Q: The target is a TfoX/Sxy family protein from Gammaproteobacteria: MTKPVSDYILYLVELLGCVGAVKVKSMFGDYGVYAQGVMFALIHQDILYLKVNADTIMDFTQKGLLPFSYQKQGKTYRIHYYQCPEEALEDEDMMRIWAVNAYKVALTAHSLKSMSSFDDSC

The starting nanobody, numbered sequentially along its chain, is: EVQLVESGGGLVQPGGSLRLSCTASGMTYGVYLMGWYRQAPGNQRELAATIGTGGSTFYADSVKGRFTISRDKNTVYLQMNSLKPEDTAVYYCHLSVLDIDEPLQKYWGQGTQVTVSS

Computed backbone of the complex, before any changes:
Amino acid sequence: MTKPVSDYILYLVELLGCVGAVKVKSMFGDYGVYAQGVMFALIHQDILYLKVNADTIMDFTQKGLLPFSYQKQGKTYRIHYYQCPEEALEDEDMMRIWAVNAYKVALTAHSLKSMSSFDDSC
Amino acid sequence: EVQLVESGGGLVQPGGSLRLSCTASGMTYGVYLMGWYRQAPGNQRELAATIGTGGSTFYADSVKGRFTISRDKNTVYLQMNSLKPEDTAVYYCHLSVLDIDEPLQKYWGQGTQVTVSS
């Protein structure tokens, strides 16, 4: 059974649709946003986070944007997702720039993960 | 099958007003946004105003304070006041429906021309 999506969350997903056809998956109280099977954004407590890597993280930290973190079994985990800049939340053209960039980052990470899994397959 | 029937539009002088309406039929249950996108010649289609299942409204900055979206059951209305030449565009009724684990479903009306000119 899936939780109802709020109007604001659907609006965020609508803005992210500039990437292409998007799908939302429920993730134990959060939402993952996927394009072509690759997760590039997540939503936690109505806060949108975008996928980052070493090449893009400074674009976020320079704006004072914070990473997503969660606790599991008393330990804090951080994943490579940072708060979406406010300018993108309020401007569809800006969202396209930030969201497409996050999707490209996620796609590259997905490709490297597949290559790493192939290399580890014995 | 989802169908969107829209009306309104036309020619108006700067500072004038128009009211668009759009009625949806055949909707499945779900969380949705319903409203209008607009497309001026040479530009990409952009969101103008939308209203969600729970009644929350969302506006592009360029229309905020001048446009008001509202809903009565399956019909949404866009009251456009203080119209400017920059508002000239084809306005498309739009419906986005989200079910978790399904692709976002999008539906479009045929579009109606709004022209703001002296």

A: All structures and binding outcomes here are computed rather than measured.

Q: What does Leu104→Val do in the nanobody's CDR3?

A: It is predicted to be advantageous, and this variant becomes the parent. Like leucine, valine packs against target Val22 and hydrogen-bonds to it backbone to backbone. Elsewhere, binder Lys106 gains a salt bridge to target Glu14, while binder Leu33 leaves target Tyr11. The smaller side chain may let the loop settle differently.

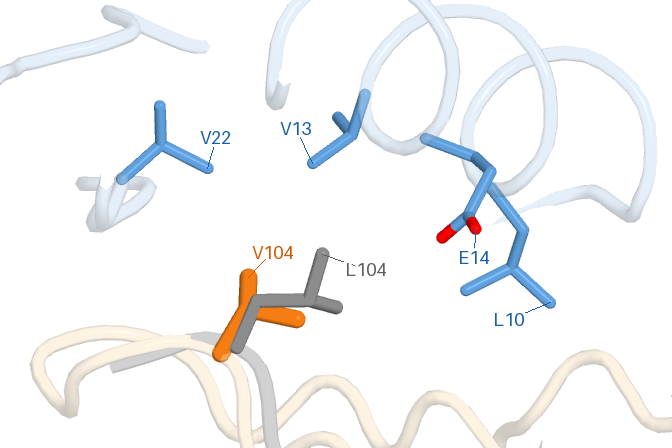
Leu104→Val near target Glu14 and Val22, with the old side chain gray, the new one orange and target residues blue. In every panel, a dashed line is a polar contact in that particular model; the description keeps to bonds found in a majority of the models.

Q: What about Gly52→Asn, Thr53→Tyr and Gly54→Arg in CDR2, with Lys106→Ser?

A: The set is predicted to be severely damaging, leaving no reliable binding pose. In the parent, the backbone at 53 and 54 hydrogen-bonds to target Asp7. Larger residues might crowd that turn, and serine cannot keep the Glu14 salt bridge.

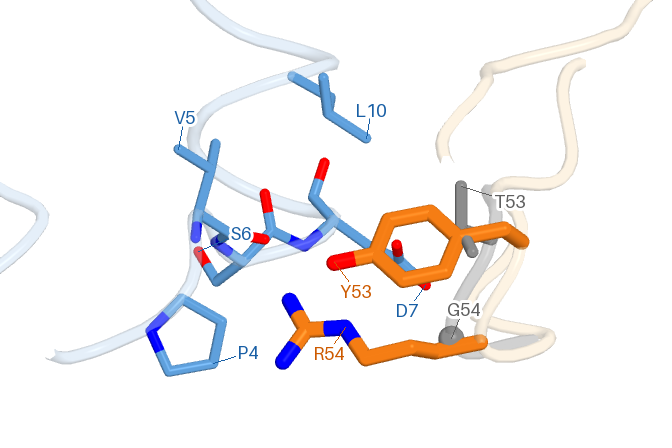
Thr53→Tyr and Gly54→Arg overlaid on the parent's pose, near target Val5 and Asp7.

Q: And Ile100→Gln alone, in CDR3?

A: That is computed to be unfavorable. Isoleucine packs against target Val24 and Tyr31, whereas polar glutamine only grazes Ser26. Binder Asp101 also loses its backbone hydrogen bond to Val24, suggesting that the hydrophobic side chain helps hold the loop against this strand.

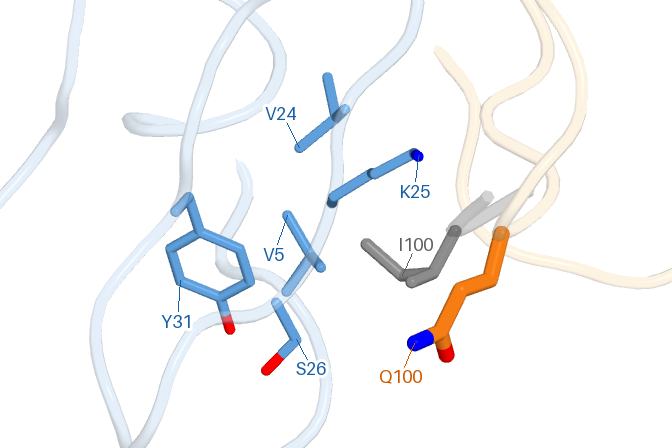
Ile100→Gln beside target Val24, Ser26 and Tyr31.

Q: How do Leu33→Glu, Thr53→Asp, Ser96→Thr and Leu98→Gly fare?

A: Together they are predicted to be highly damaging, and no dependable pose emerges. The parent's Leu33, in CDR1, rests on target Leu10 and Glu14, and its Leu98 covers Val5, Leu10 and Val24. Glycine gives up that cover, while the new acids could repel target Glu14 and Asp7.

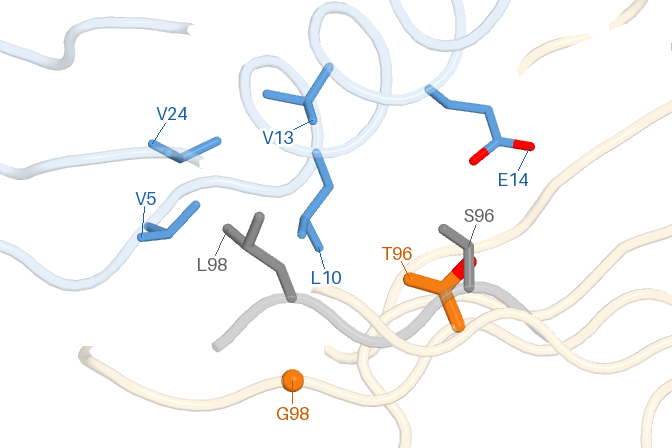
Leu98→Gly and Ser96→Thr on the parent's pose, near target Leu10, Glu14 and Val24.

Q: Suppose Leu33→Glu comes with Thr53→Ile, Gly55→Gln and Leu98→Phe?

A: This step is computed to be strongly unfavorable, with no trustworthy placement. Glutamate again replaces a leucine lying against target Glu14, so repulsion is plausible. The changes at 53 and 55 could also disturb the backbone that holds Asp7.

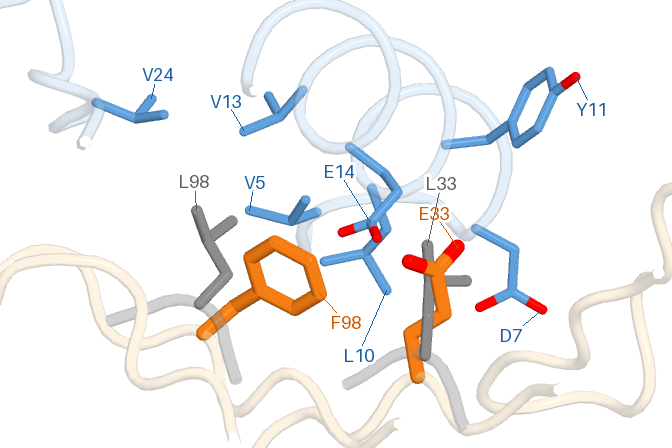
Leu98→Phe and Leu33→Glu on the parent's pose, near target Leu10 and Glu14.

Q: What comes of Gly54→His, Leu98→Phe, Ile100→Trp and Glu102→Trp?

A: The combination is predicted to be damaging. His54 adds packing on target Asp7, and Trp100 covers Val5, Val24 and Tyr31, but Trp102 merely brushes Lys23. Phe98 keeps Leu10, trading Val5 and Val24 for Val13, and binder Asp101 loses its backbone bond to Val24. The rings may displace CDR3.

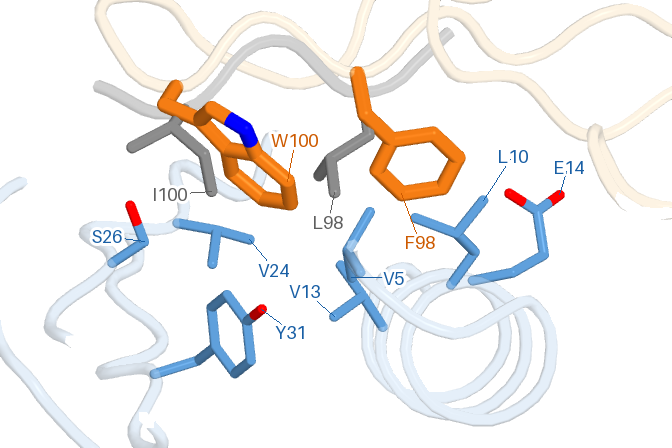
Ile100→Trp and Leu98→Phe among target Val5, Leu10, Val13, Val24 and Tyr31.

Q: And Thr50→Pro, Phe58→Thr, Leu98→Pro and Glu102→Lys?

A: They are computed to be very unfavorable, yielding no credible pose. In the parent, CDR2's Phe58 lies across target Asp7, Tyr8 and Tyr11, more surface than threonine could cover. Prolines may also distort the backbone, one of them at the expense of Leu98's hydrophobic packing.

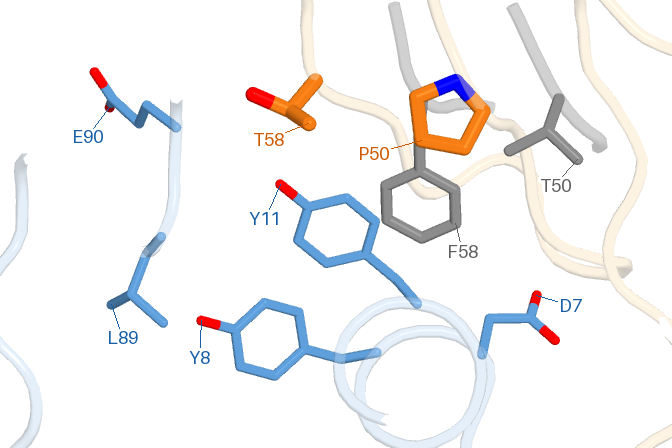
Phe58→Thr and Thr50→Pro near target Asp7, Tyr8 and Tyr11.

Q: What happens with Gly30→Asp, Thr53→Ser, Gly54→Arg and Lys106→Arg?

A: These are predicted to be tolerated, with about no net change, so the parent stays. Position 30 still makes no lasting contact. Ser53 and Arg54 keep the backbone bonds to target Asp7, with Arg54 also packing against it, and Arg106 preserves the Glu14 salt bridge. Arginine at 54 therefore seems unlikely to explain the earlier lost pose alone.

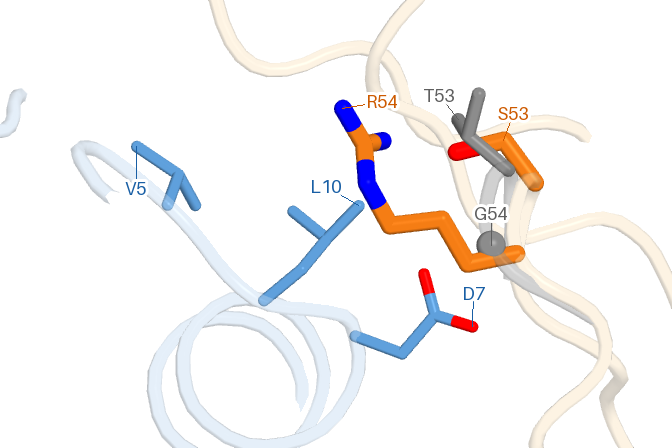
Gly54→Arg and Thr53→Ser near target Val5, Asp7 and Leu10.

Q: How about Gly52→Asn, Thr53→His, Ser96→Tyr and Pro103→Tyr?

A: This group is predicted to be severely damaging, and its placement is uncertain. The parent's small Ser96 hydrogen-bonds to target Glu14, and its Pro103 rests on Lys23. Tyrosine may not fit at 96, and the turn beside Asp7 may again be crowded.

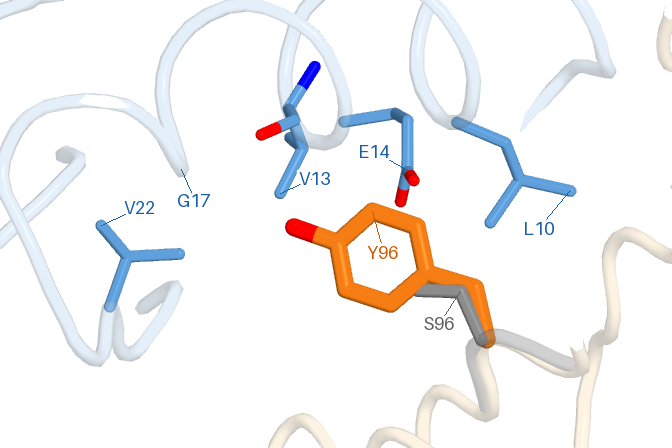
Ser96→Tyr on the parent's pose, near target Leu10, Val13 and Glu14.

Q: What do Gly54→Phe, Leu98→Val, Asp101→Thr and Lys106→Ser do?

A: The step is computed to be strongly unfavorable, without a reliable pose. Serine forfeits the salt bridge to target Glu14, and valine may fall short of the patch Leu98 covers. Binder residues 54 and 101 bond through their backbones, so their part is unclear.

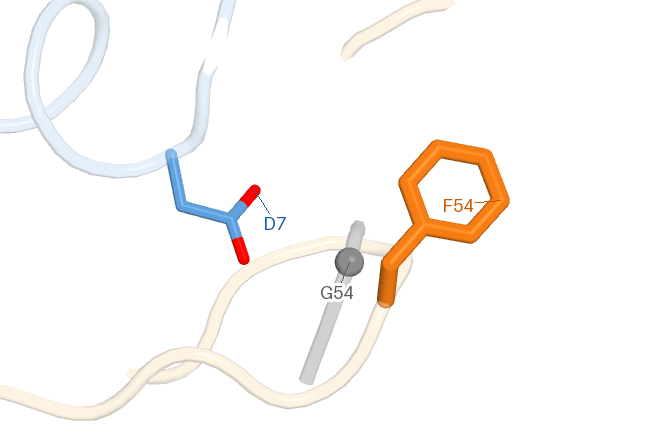
Gly54→Phe on the parent's pose, beside target Asp7.

Q: And Val31→Asn in CDR1, with Thr53→Ser, Gly54→Arg and Ser56→Arg?

A: The set is predicted to be advantageous and becomes the new parent. Val31 packed only on target Leu10. Asn31 also packs on Pro4 and Val5 and hydrogen-bonds to the backbone of Lys3 and Val5. Arg54 now reaches Pro4 and the Val5 backbone. Arg56 gives up serine's side-chain bond to Asp7 but adds packing on Tyr8, and the CDR2 backbone still holds Asp7.

The changes at 53 and 54 appeared earlier in a neutral set, which points toward Asn31 or Arg56, though neither is isolated.

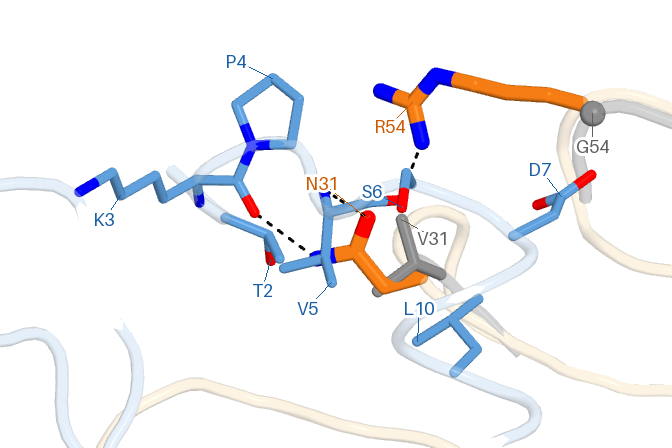
Val31→Asn and Gly54→Arg along target Lys3, Pro4, Val5 and Asp7.

Q: From there, what about Ser53→Thr, Arg54→Ser, Asp99→Glu and Val104→Leu?

A: That is computed to be unfavorable. Ser54 bonds to target Asp7 but misses Pro4 and Val5, and Glu99 drops the hydrogen bond Asp99 makes to Thr2. Binder Asn31 also loses its Lys3 bond and its packing on Pro4 and Val5. A looser hold on the target's N-terminus is a likely cause, though undoing Val104 may contribute.

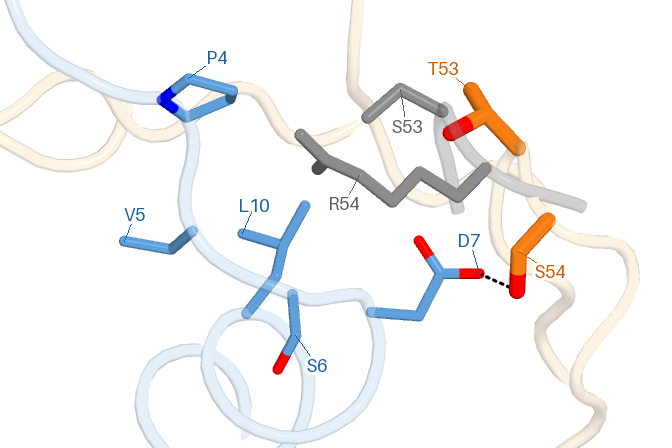
Arg54→Ser and Ser53→Thr near target Pro4, Val5 and Asp7.

Q: What does Leu33→Phe do by itself?

A: It is predicted to be damaging. Phenylalanine keeps leucine's packing on target Leu10 and Glu14 and adds Tyr11, while binder Ile100 gains Ser26. The contacts do not explain the loss, although the ring may be too bulky here.

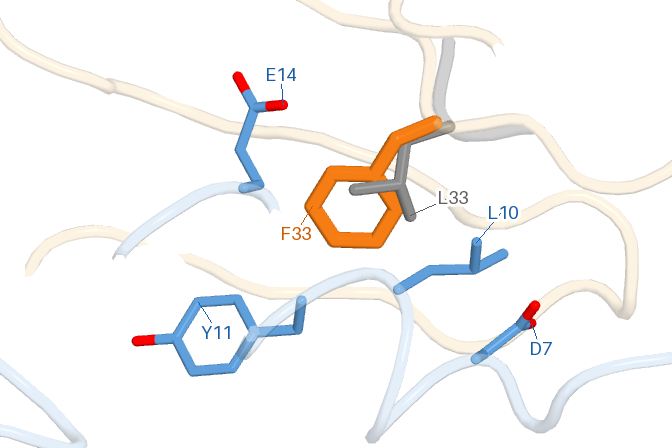
Leu33→Phe against target Leu10, Tyr11 and Glu14.

Q: And Glu102→Val, in CDR3?

A: This change is predicted to be tolerated, essentially neutral, and is not carried forward. Glutamate only skims target Val22, Lys23 and Val24, and valine skims Val22 and Lys23, so the charge appears to contribute little.

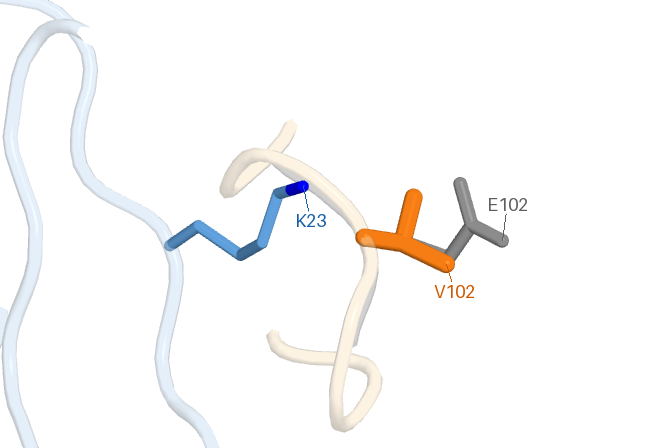
Glu102→Val beside target Lys23.

Q: How do Gly55→Asn, Leu98→Trp, Pro103→Asp and Val104→Ile fare?

A: Collectively they are computed to be unfavorable. Asn55 keeps the backbone bond to target Asp7, Trp98 adds Val5, and Asp103 forms a salt bridge with Lys23. However, Ile104 lacks the backbone bond to Val22, and binder Ile100 loses Val24. Close pairing with this stretch may matter more than the added contacts.

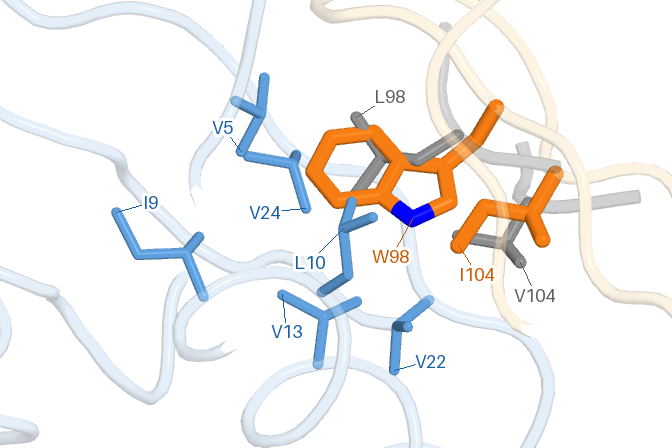
Leu98→Trp and Val104→Ile near target Val5, Leu10, Val22 and Val24.

Q: What about Ser53→Ala, Arg56→Lys, Phe58→Pro and Asp99→Lys?

A: They are predicted to be highly damaging. The backbone bonds to target Asp7 survive, but Pro58 retains only Tyr11 from phenylalanine's footprint. Lys56 no longer reaches Tyr8, and Lys99 loses the Thr2 bond. Uncovering Tyr8 probably contributes.

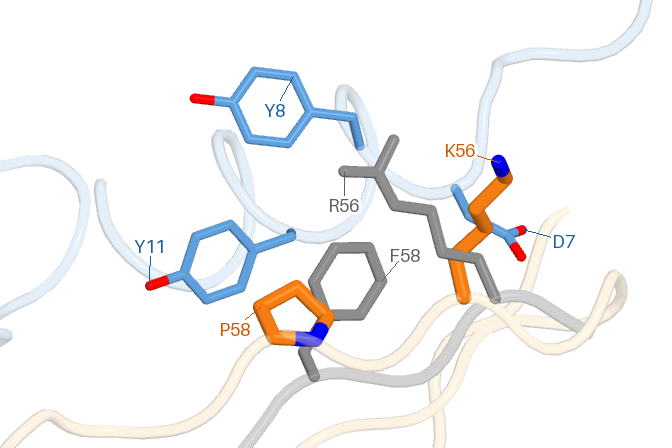
Phe58→Pro and Arg56→Lys near target Asp7, Tyr8 and Tyr11.

Q: And Leu33→Glu, Ser53→Arg, Asp99→Leu and Asp101→Trp?

A: This step is computed to be very unfavorable, with no dependable pose. Glutamate again would sit near target Glu14, and leucine cannot reproduce Asp99's bond to Thr2. The large residues at 53 and 101 might also disrupt backbone bonds to Asp7 and Val24.

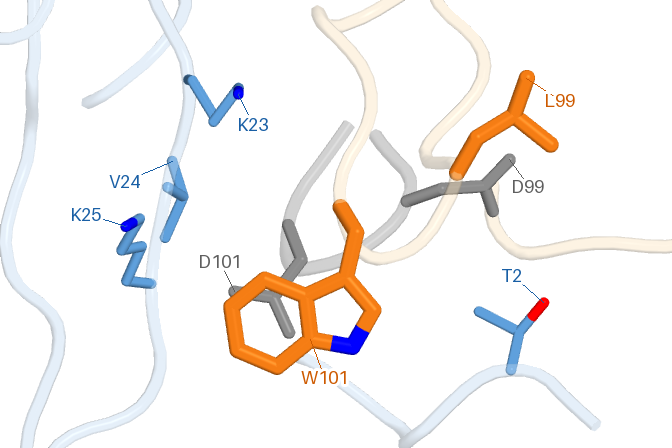
Asp101→Trp and Asp99→Leu on the parent's pose, near target Thr2, Lys23 and Val24.

Q: Which design comes out best overall?

A: It carries Val31→Asn, Thr53→Ser, Gly54→Arg, Ser56→Arg and Leu104→Val, and is predicted to bind better than the start, with a confidently modelled interface: EVQLVESGGGLVQPGGSLRLSCTASGMTYGNYLMGWYRQAPGNQRELAATIGSRGRTFYADSVKGRFTISRDKNTVYLQMNSLKPEDTAVYYCHLSVLDIDEPVQKYWGQGTQVTVSS

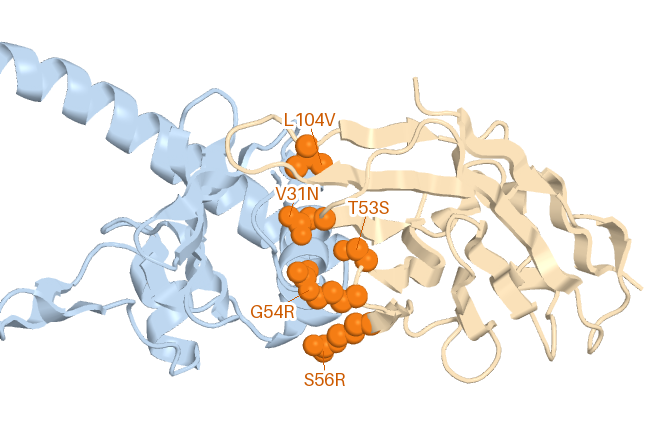
The final complex, with the target pale blue, the binder pale orange and side chains that differ from the start as orange spheres.

Q: What does this target want from a binder?

A: The predictions favor polar partners for its acids. Target Asp7 takes backbone hydrogen bonds from binder positions 53 to 56, with a small residue at 53. Target Glu14 pairs with binder Tyr37, Ser96 and a positive side chain at 106. Binder Asn31, Arg54 and Asp99 hold the target's N-terminus.

They also favor well-fitted hydrophobic side chains: binder Leu33 and Leu98 on target Leu10, Ile100 on Val24 and Tyr31, and Phe58, alongside Arg56, on Tyr8. Valine at 104 does better than leucine, and the CDR3 backbone should stay paired with target Val22 and Val24. Position 102 appears more forgiving.

The single changes argue against phenylalanine at 33 and glutamine at 100. Less certainly, because they come in groups, the predictions disfavor glutamate at 33, bulk at 52 or 53, replacing Leu98 or Phe58, and removing the positive charge at 106.